# A minibinder on the face of a four-helix bundle

The target is a four-helix bundle protein, or possibly one domain of it. Its binding site is mostly helical, running from a hydrophobic patch to a stretch rich in charged side chains. The binder is a 92-residue miniprotein.

Target sequence: MPFPFEKLDVYHRALSLVDEANKLSLTLKNNVPFSMLDQMNRAALSVPLNISEGCGRWGAKDHIHFFRISRGLVFELVPLIQILQKGGFINSITYQKIYGDLQAIAQMFTGLINSLERKLPVHAT

Starting binder: SDSQRKAFLKLLELFLKLMRKRRKALRKSADDDDDASFKELSSSFAAITELFSKLADAVLDGAIDEAKIDKYAERFMNSPRYKAFDDADDDD

Folding the sequences together gives this model.
């Protein structure tokens, strides 16, 4: 029996993002200190973890807060990969792939947040 | 160059530190159900992104080095815009 968050396309996209971050870290391990790679991986991992935590709480407001946290984490990854690309640590193809994935995930979060806000009985207006 | 590479690594380090503090502050405001703080922290991110993009371009152009990055980042983090992040201070 699947957990509720497993039904969300954005959750599976977030898991794919974590896999992309892990693969990127392997390519960077000789060029970027491990402590920074660890922090990058933790930032990516926080995205699906906040999705699952929001789904484990009562009420639409808690879901909205954790989806906003997850979307904010996705936003944080954008300048991270821009710094890496400008510094020559990743190529344009890798950058464009990850950037597109981040953009798609952020749009999915926005749609979910807007949908939940419309269902709030007091604060949706 | 090796100097540019060190500058980019410093920039990356500072960005990761700032974002870790921001994540903790966002989580605290969500846990405390503090919508005003949450929205303020969320809305400041565009300015952070723009700053770090400009710093990266300046490193590429050779206009700043590792030492100047420390100075600019420290000044920015002490600005009123980002003082709220200090409430989520971590142990090193």

Every structure here is modelled, and every statement about binding comes from a computed assessment of the interface, not from an experiment. Each variant is compared with the parent sequence, the best design up to that point. All replacements are in the binder.

## Along the first helix

Variant 1 combines F15Y and R27P. Phe15 rests on target Glu76, Pro79 and Leu80, while Arg27 pairs with target Glu53 but sits near the like-charged Arg57. Predicted binding is improved, and both replacements enter the parent sequence. Tyr15 keeps the ring's packing, reaches target Ile83 and hydrogen-bonds to the Glu76 backbone. Pro27 gives up the salt bridge but also escapes the repulsion, so either change could be responsible.

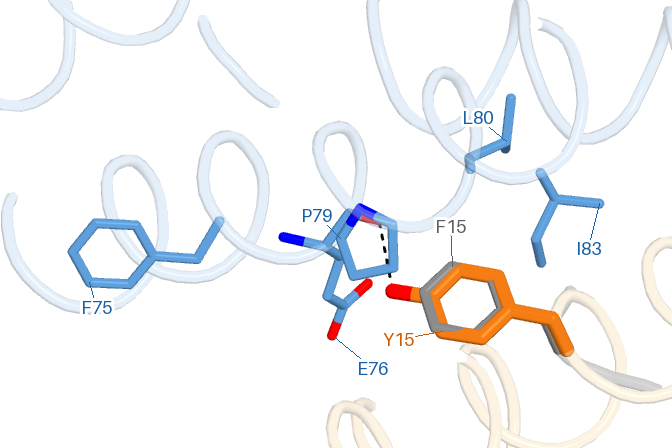
F15Y beside target Glu76, Pro79, Leu80 and Ile83, with the old side chain gray, the new one orange and target residues blue. Here and below, any dashes link polar atoms that lie close in one sampled model; the discussion ignores those that don't recur across predictions.

Variant 2 carries L11R, R22F and S53G. Leu11 and Ser53 graze target Ile83 and Lys86, respectively, and Arg22 forms a salt bridge with target Glu76. Predicted binding is sharply reduced, and the binder has no reliable placement. Losing the charge pair may contribute, as may putting a flexible glycine in a helix.

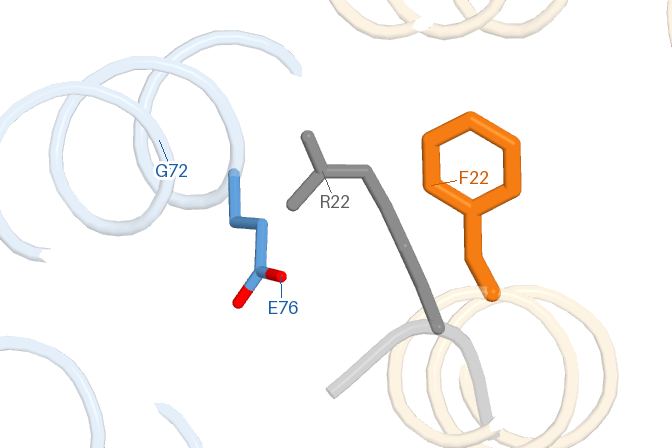
R22F near target Gly72 and Glu76.

In variant 3, L12K and L60T replace leucines that contact the target, the first at Met36 and Leu80, the second at Lys86. Predicted binding is greatly reduced, again without a dependable pose. The likelier cause is Lys12, which would bring a charge into a hydrophobic patch.

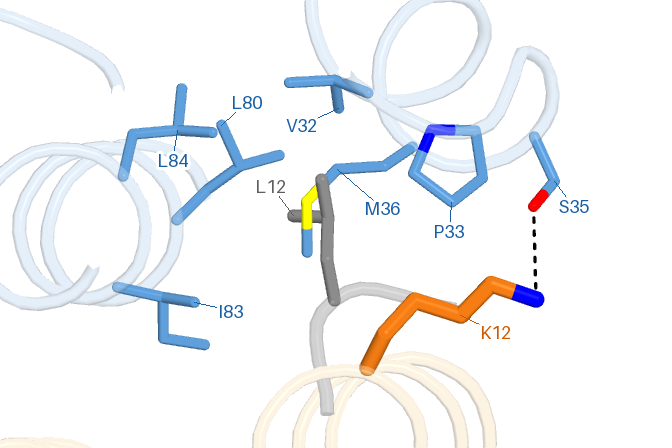
L12K among target Met36, Leu80, Ile83 and Leu84.

Variant 4 introduces L11F, R23Y and A56F. Leu11 and Ala56 only brush the target, whereas Arg23 lies on target Leu73 and pairs with Glu76. The result is strongly reduced predicted binding. Yet Tyr23 hydrogen-bonds to target Asn50, and Phe56 meets target Ile83 and Lys86. These gains do not explain the drop, though three new rings may be hard to accommodate.

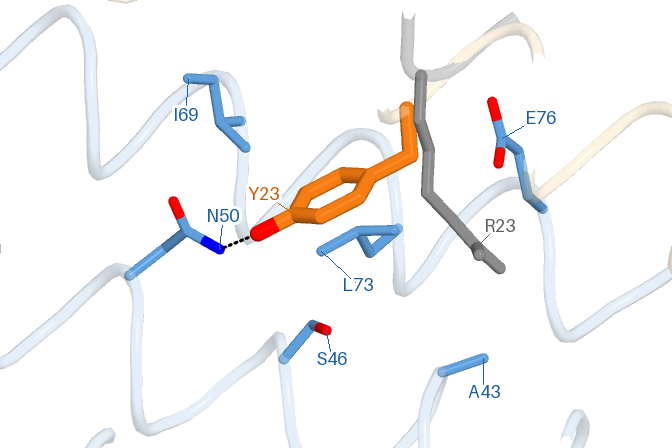
R23Y near target Ser46, Asn50, Leu73 and Glu76.

Variant 5 alters the end of the first helix with P27V, S29Q and A30P. Pro27 and Ser29 skim target His65, and Ala30 nestles against target Lys61, Asp62 and His65. Predicted binding is reduced. None of the new residues keeps a steady contact, perhaps because proline at position 30 distorts the helix end.

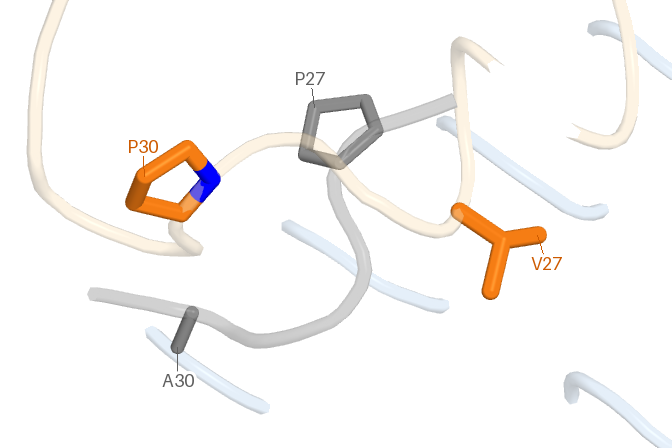
A30P and P27V, with the old binder laid onto the new pose and no target residue close enough to draw.

## The middle of the interface and its flanks

Variant 6 pairs Y15W with D35Q. Tyr15 holds its hydrogen bond and packing around target Glu76, while Asp35 hardly reaches target Arg68. Here too, predicted binding is reduced. Trp15 reproduces the tyrosine's contacts and Gln35 hydrogen-bonds to target His65, but binder Arg23 loses its salt bridge. The larger ring may shift its neighbours, though the contacts give no clear cause.

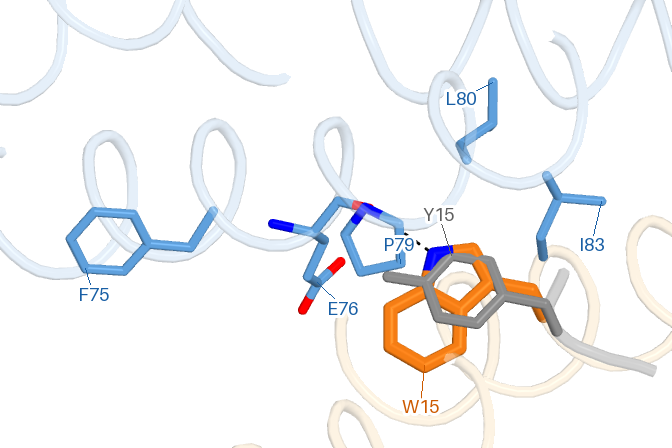
Y15W beside target Glu76, Pro79, Leu80 and Ile83.

Variant 7 makes R23M, S42E and F45Q. Arg23 contacts target Leu73 and Glu76, Ser42 has no steady partner, and Phe45 covers target Phe75, Glu76 and Pro79. Predicted binding is improved, so all three carry forward. Met23 stays on Leu73 without a salt bridge, and Gln45 still lies on Phe75 and Glu76. Glu42 reaches Phe75 and pairs with target Arg71, a plausible but not isolated source of the gain.

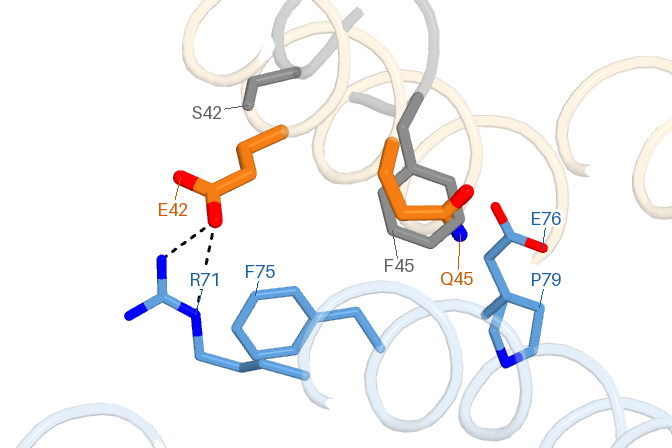
F45Q and S42E near target Arg71, Phe75, Glu76 and Pro79.

Variant 8 tries L16D, E42S and L60I. Leu16 sits on target Met36, Gln39 and Leu80, Glu42 pairs with target Arg71, and Leu60 leans on target Lys86. Together they leave predicted binding reduced. Ile60 keeps its contact, but Asp16 retains only Gln39, and Ser42 cannot form the salt bridge. Both lost hydrophobic cover and lost charge pairing could matter.

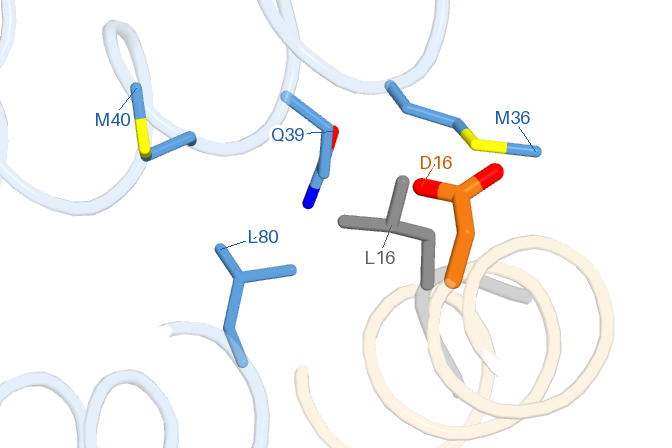
L16D near target Met36, Gln39, Met40 and Leu80.

Variant 9 puts polar side chains on the flanks with F8E, F38Q and L60E. Phe8 touches target Lys86 and Gly87, Phe38 touches target Arg68 and Ile69, and Leu60 meets Lys86. Predicted binding is essentially unchanged, and the parent sequence stays. Glu8 lies on target Gly87 and Phe89, Gln38 keeps Arg68, and Glu60 only grazes Lys86. These positions are probably exposed enough to accept polar groups.

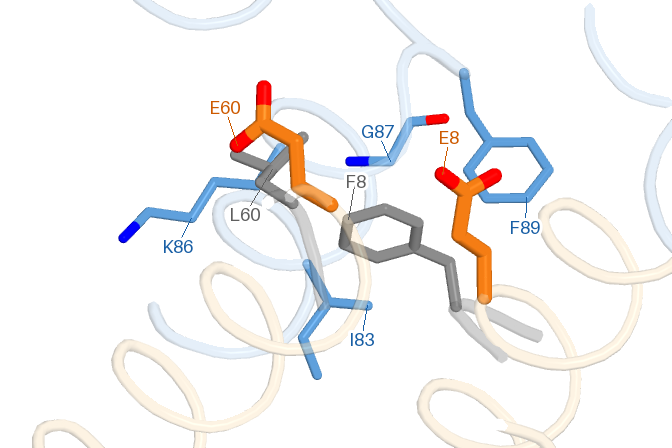
F8E and L60E near target Ile83, Lys86, Gly87 and Phe89.

## Around target Glu76 and His65

Variant 10 consists of R22Y, D33S and Q45M. Arg22 pairs with target Glu76, loop residue Asp33 engages target His65 and Arg68, and Gln45 rests on target Phe75 and Glu76. Predicted binding is reduced. Ser33 still touches His65 and Met45 lies on Phe75 and Pro79, but Tyr22 finds no steady partner. As in variant 2, a ring appears to be a poor substitute for the charge facing Glu76.

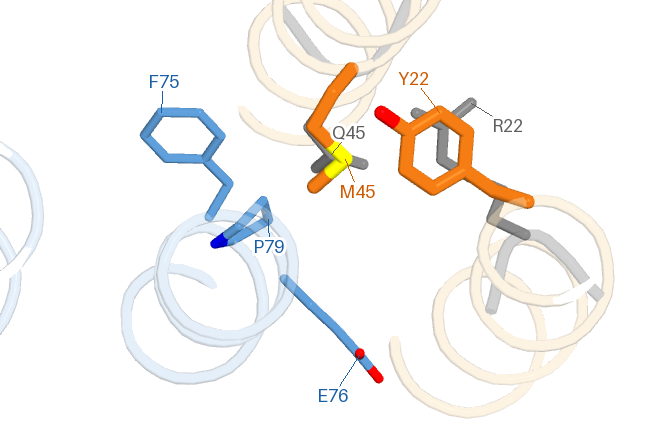
Q45M and R22Y near target Phe75, Glu76 and Pro79.

Variant 11 brings Y15H, L16I and R22K. Tyr15 and Arg22 both engage target Glu76, and Leu16 contacts target Met36, Gln39 and Leu80. Predicted binding comes out reduced. Ile16 and Lys22 keep the same partners, while His15 packs in place but lacks the backbone hydrogen bond. That loss may count, as may subtler differences in shape.

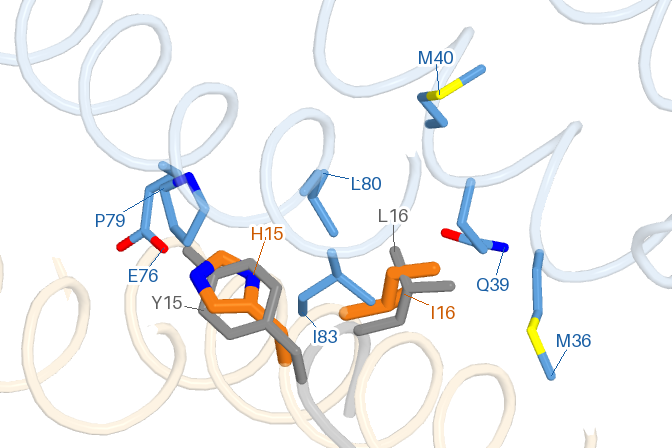
Y15H and L16I near target Met36, Gln39, Glu76, Pro79 and Leu80.

Variant 12 has A30Y, D33Y and T49L. Ala30 touches target Asp62 and His65, Asp33 engages target His65 and Arg68, and Thr49 meets target Pro79. This set gives reduced predicted binding. All three new residues contact the target, but binder residues 33, 35 and 42 lose salt bridges. The added bulk may displace this charged end of the interface.

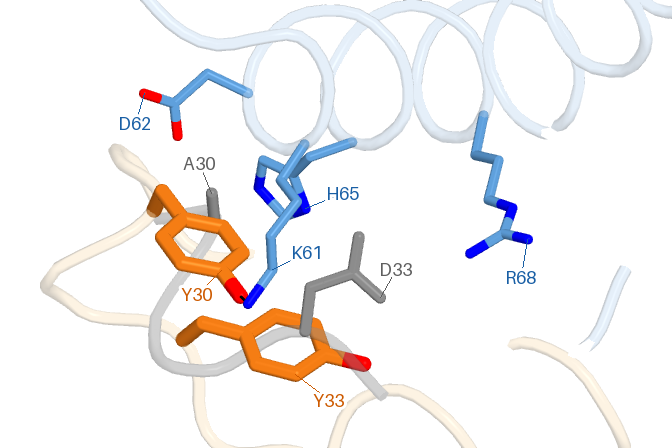
A30Y and D33Y near target Lys61, Asp62, His65 and Arg68.

Variant 13 joins R20E, D33G and Q45Y. Arg20 just reaches target Gln39, Asp33 contacts target His65 and Arg68, and Gln45 lies on target Phe75 and Glu76. Predicted binding is about the same, so nothing is kept. Glu20 hydrogen-bonds to Gln39, Tyr45 extends to target Gly72, and Gly33 loses steady contact. Either these interactions matter little or the gains and losses cancel.

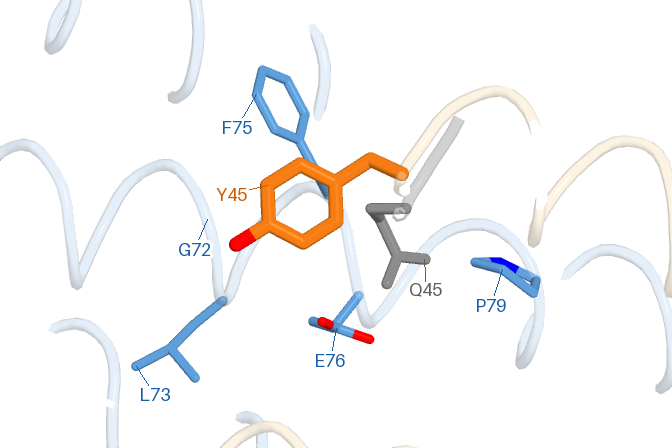
Q45Y beside target Gly72, Phe75 and Glu76.

## The two ends of the site

Variant 14 applies F8M, P27R and T49G. Phe8 sits on target Lys86 and Gly87, the Pro27 backbone hydrogen-bonds to target His65, and Thr49 touches target Pro79. Predicted binding is improved, and all three join the parent sequence. Met8 fits against target Ile83, Gly87 and Phe89, while Gly49 barely reaches Pro79. The restored Arg27 pairs with target Glu53, hydrogen-bonds to Asn50 and rests on Phe66. Better contact at both ends may explain the gain, and it suggests that Tyr15 was the useful part of variant 1.

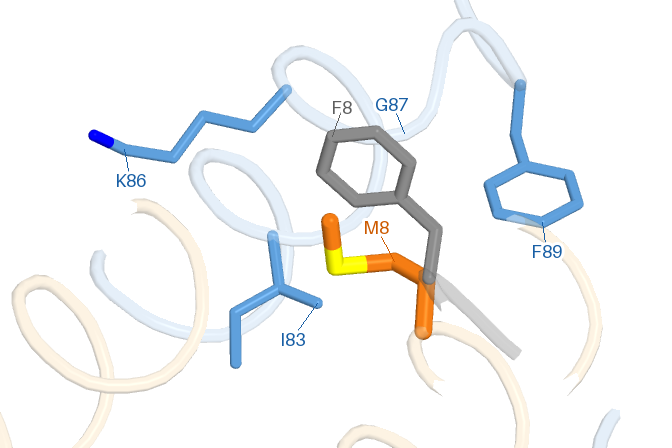
F8M beside target Ile83, Lys86, Gly87 and Phe89.

Variant 15 tests R20K and S53V. Arg20 has no steady partner, and Ser53 skims target Gln82 and Lys86. Predicted binding is effectively unchanged, and neither is adopted. Lys20 also stays free, while Val53 settles on target Pro79 and Lys86. Extra packing at this rim seems to add little.

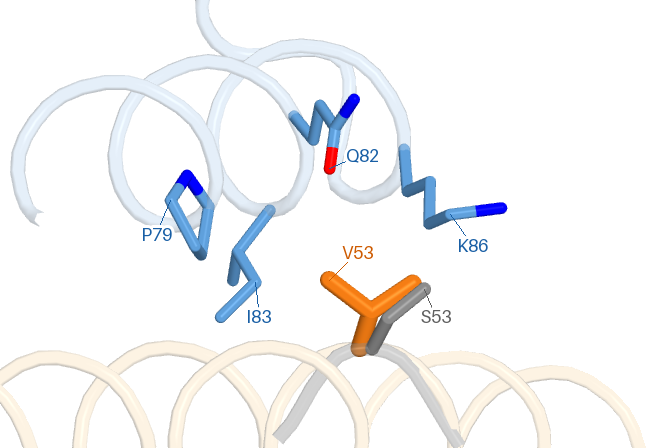
S53V near target Pro79, Gln82, Ile83 and Lys86.

Variant 16 combines K28R, D33G and D57S. Lys28 makes no steady contact, while Asp33 and Asp57 pair with target Lys61 and Lys86, respectively. The replacements leave predicted binding much as it was, and the parent sequence stands. Arg28 and Gly33 have no steady partners, and Ser57 hydrogen-bonds to Lys86. Both salt bridges look dispensable, perhaps because water competes for exposed charges.

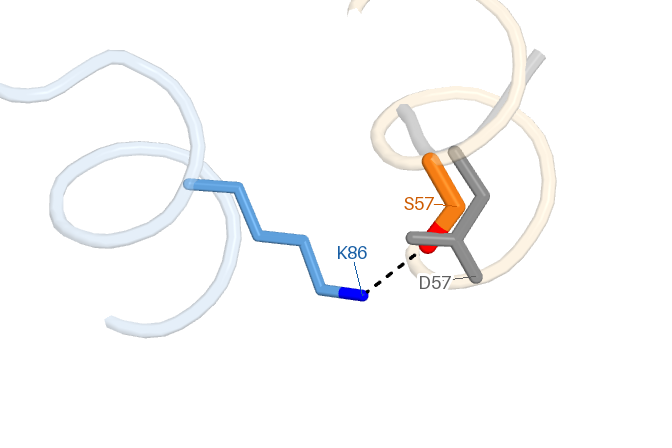
D57S beside target Lys86.

## The whole interface

Variant 14 is the best design overall, with a confidently modelled interface and predicted binding greatly improved over the start. Its net replacements are F8M, F15Y, R23M, S42E, F45Q and T49G.

Final binder: SDSQRKAMLKLLELYLKLMRKRMKALRKSADDDDDASFKELESSQAAIGELFSKLADAVLDGAIDEAKIDKYAERFMNSPRYKAFDDADDDD

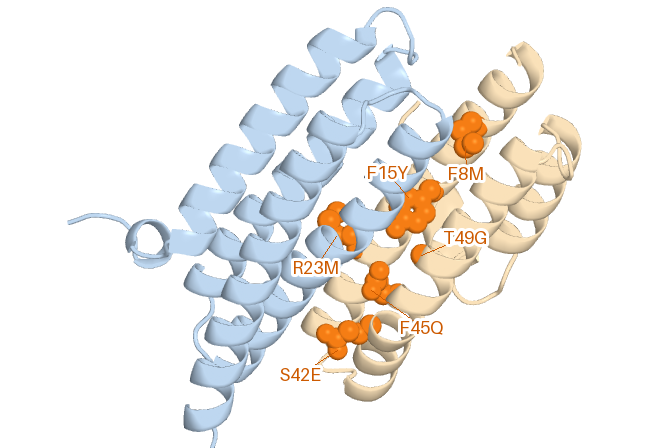
The final complex, with the target pale blue, the binder pale orange and side chains that differ from the start as orange spheres.

Because replacements always come in groups, each positional preference is an inference. The predictions favor a hydrophobic first-helix face, with Leu9, Leu12 and Leu16 covering the target patch around Met36 and Leu80, and Met8 beside Ile83 and Phe89. At the centre they favor Tyr15, which combines packing with a hydrogen bond to the target Glu76 backbone, and Met23 on target Leu73. The favored charges are Arg22 facing target Glu76, Arg27 facing Glu53 and Glu42 facing Arg71. Binder positions 20, 33, 38, 45, 57 and 60 appear more forgiving.

The predictions argue against charge at positions 12 and 16, rings at 22, proline or bulk at 30, and several large aromatics added at once. Leu11 also seems worth keeping despite its slight contact, since both variants that replace it show greatly reduced predicted binding.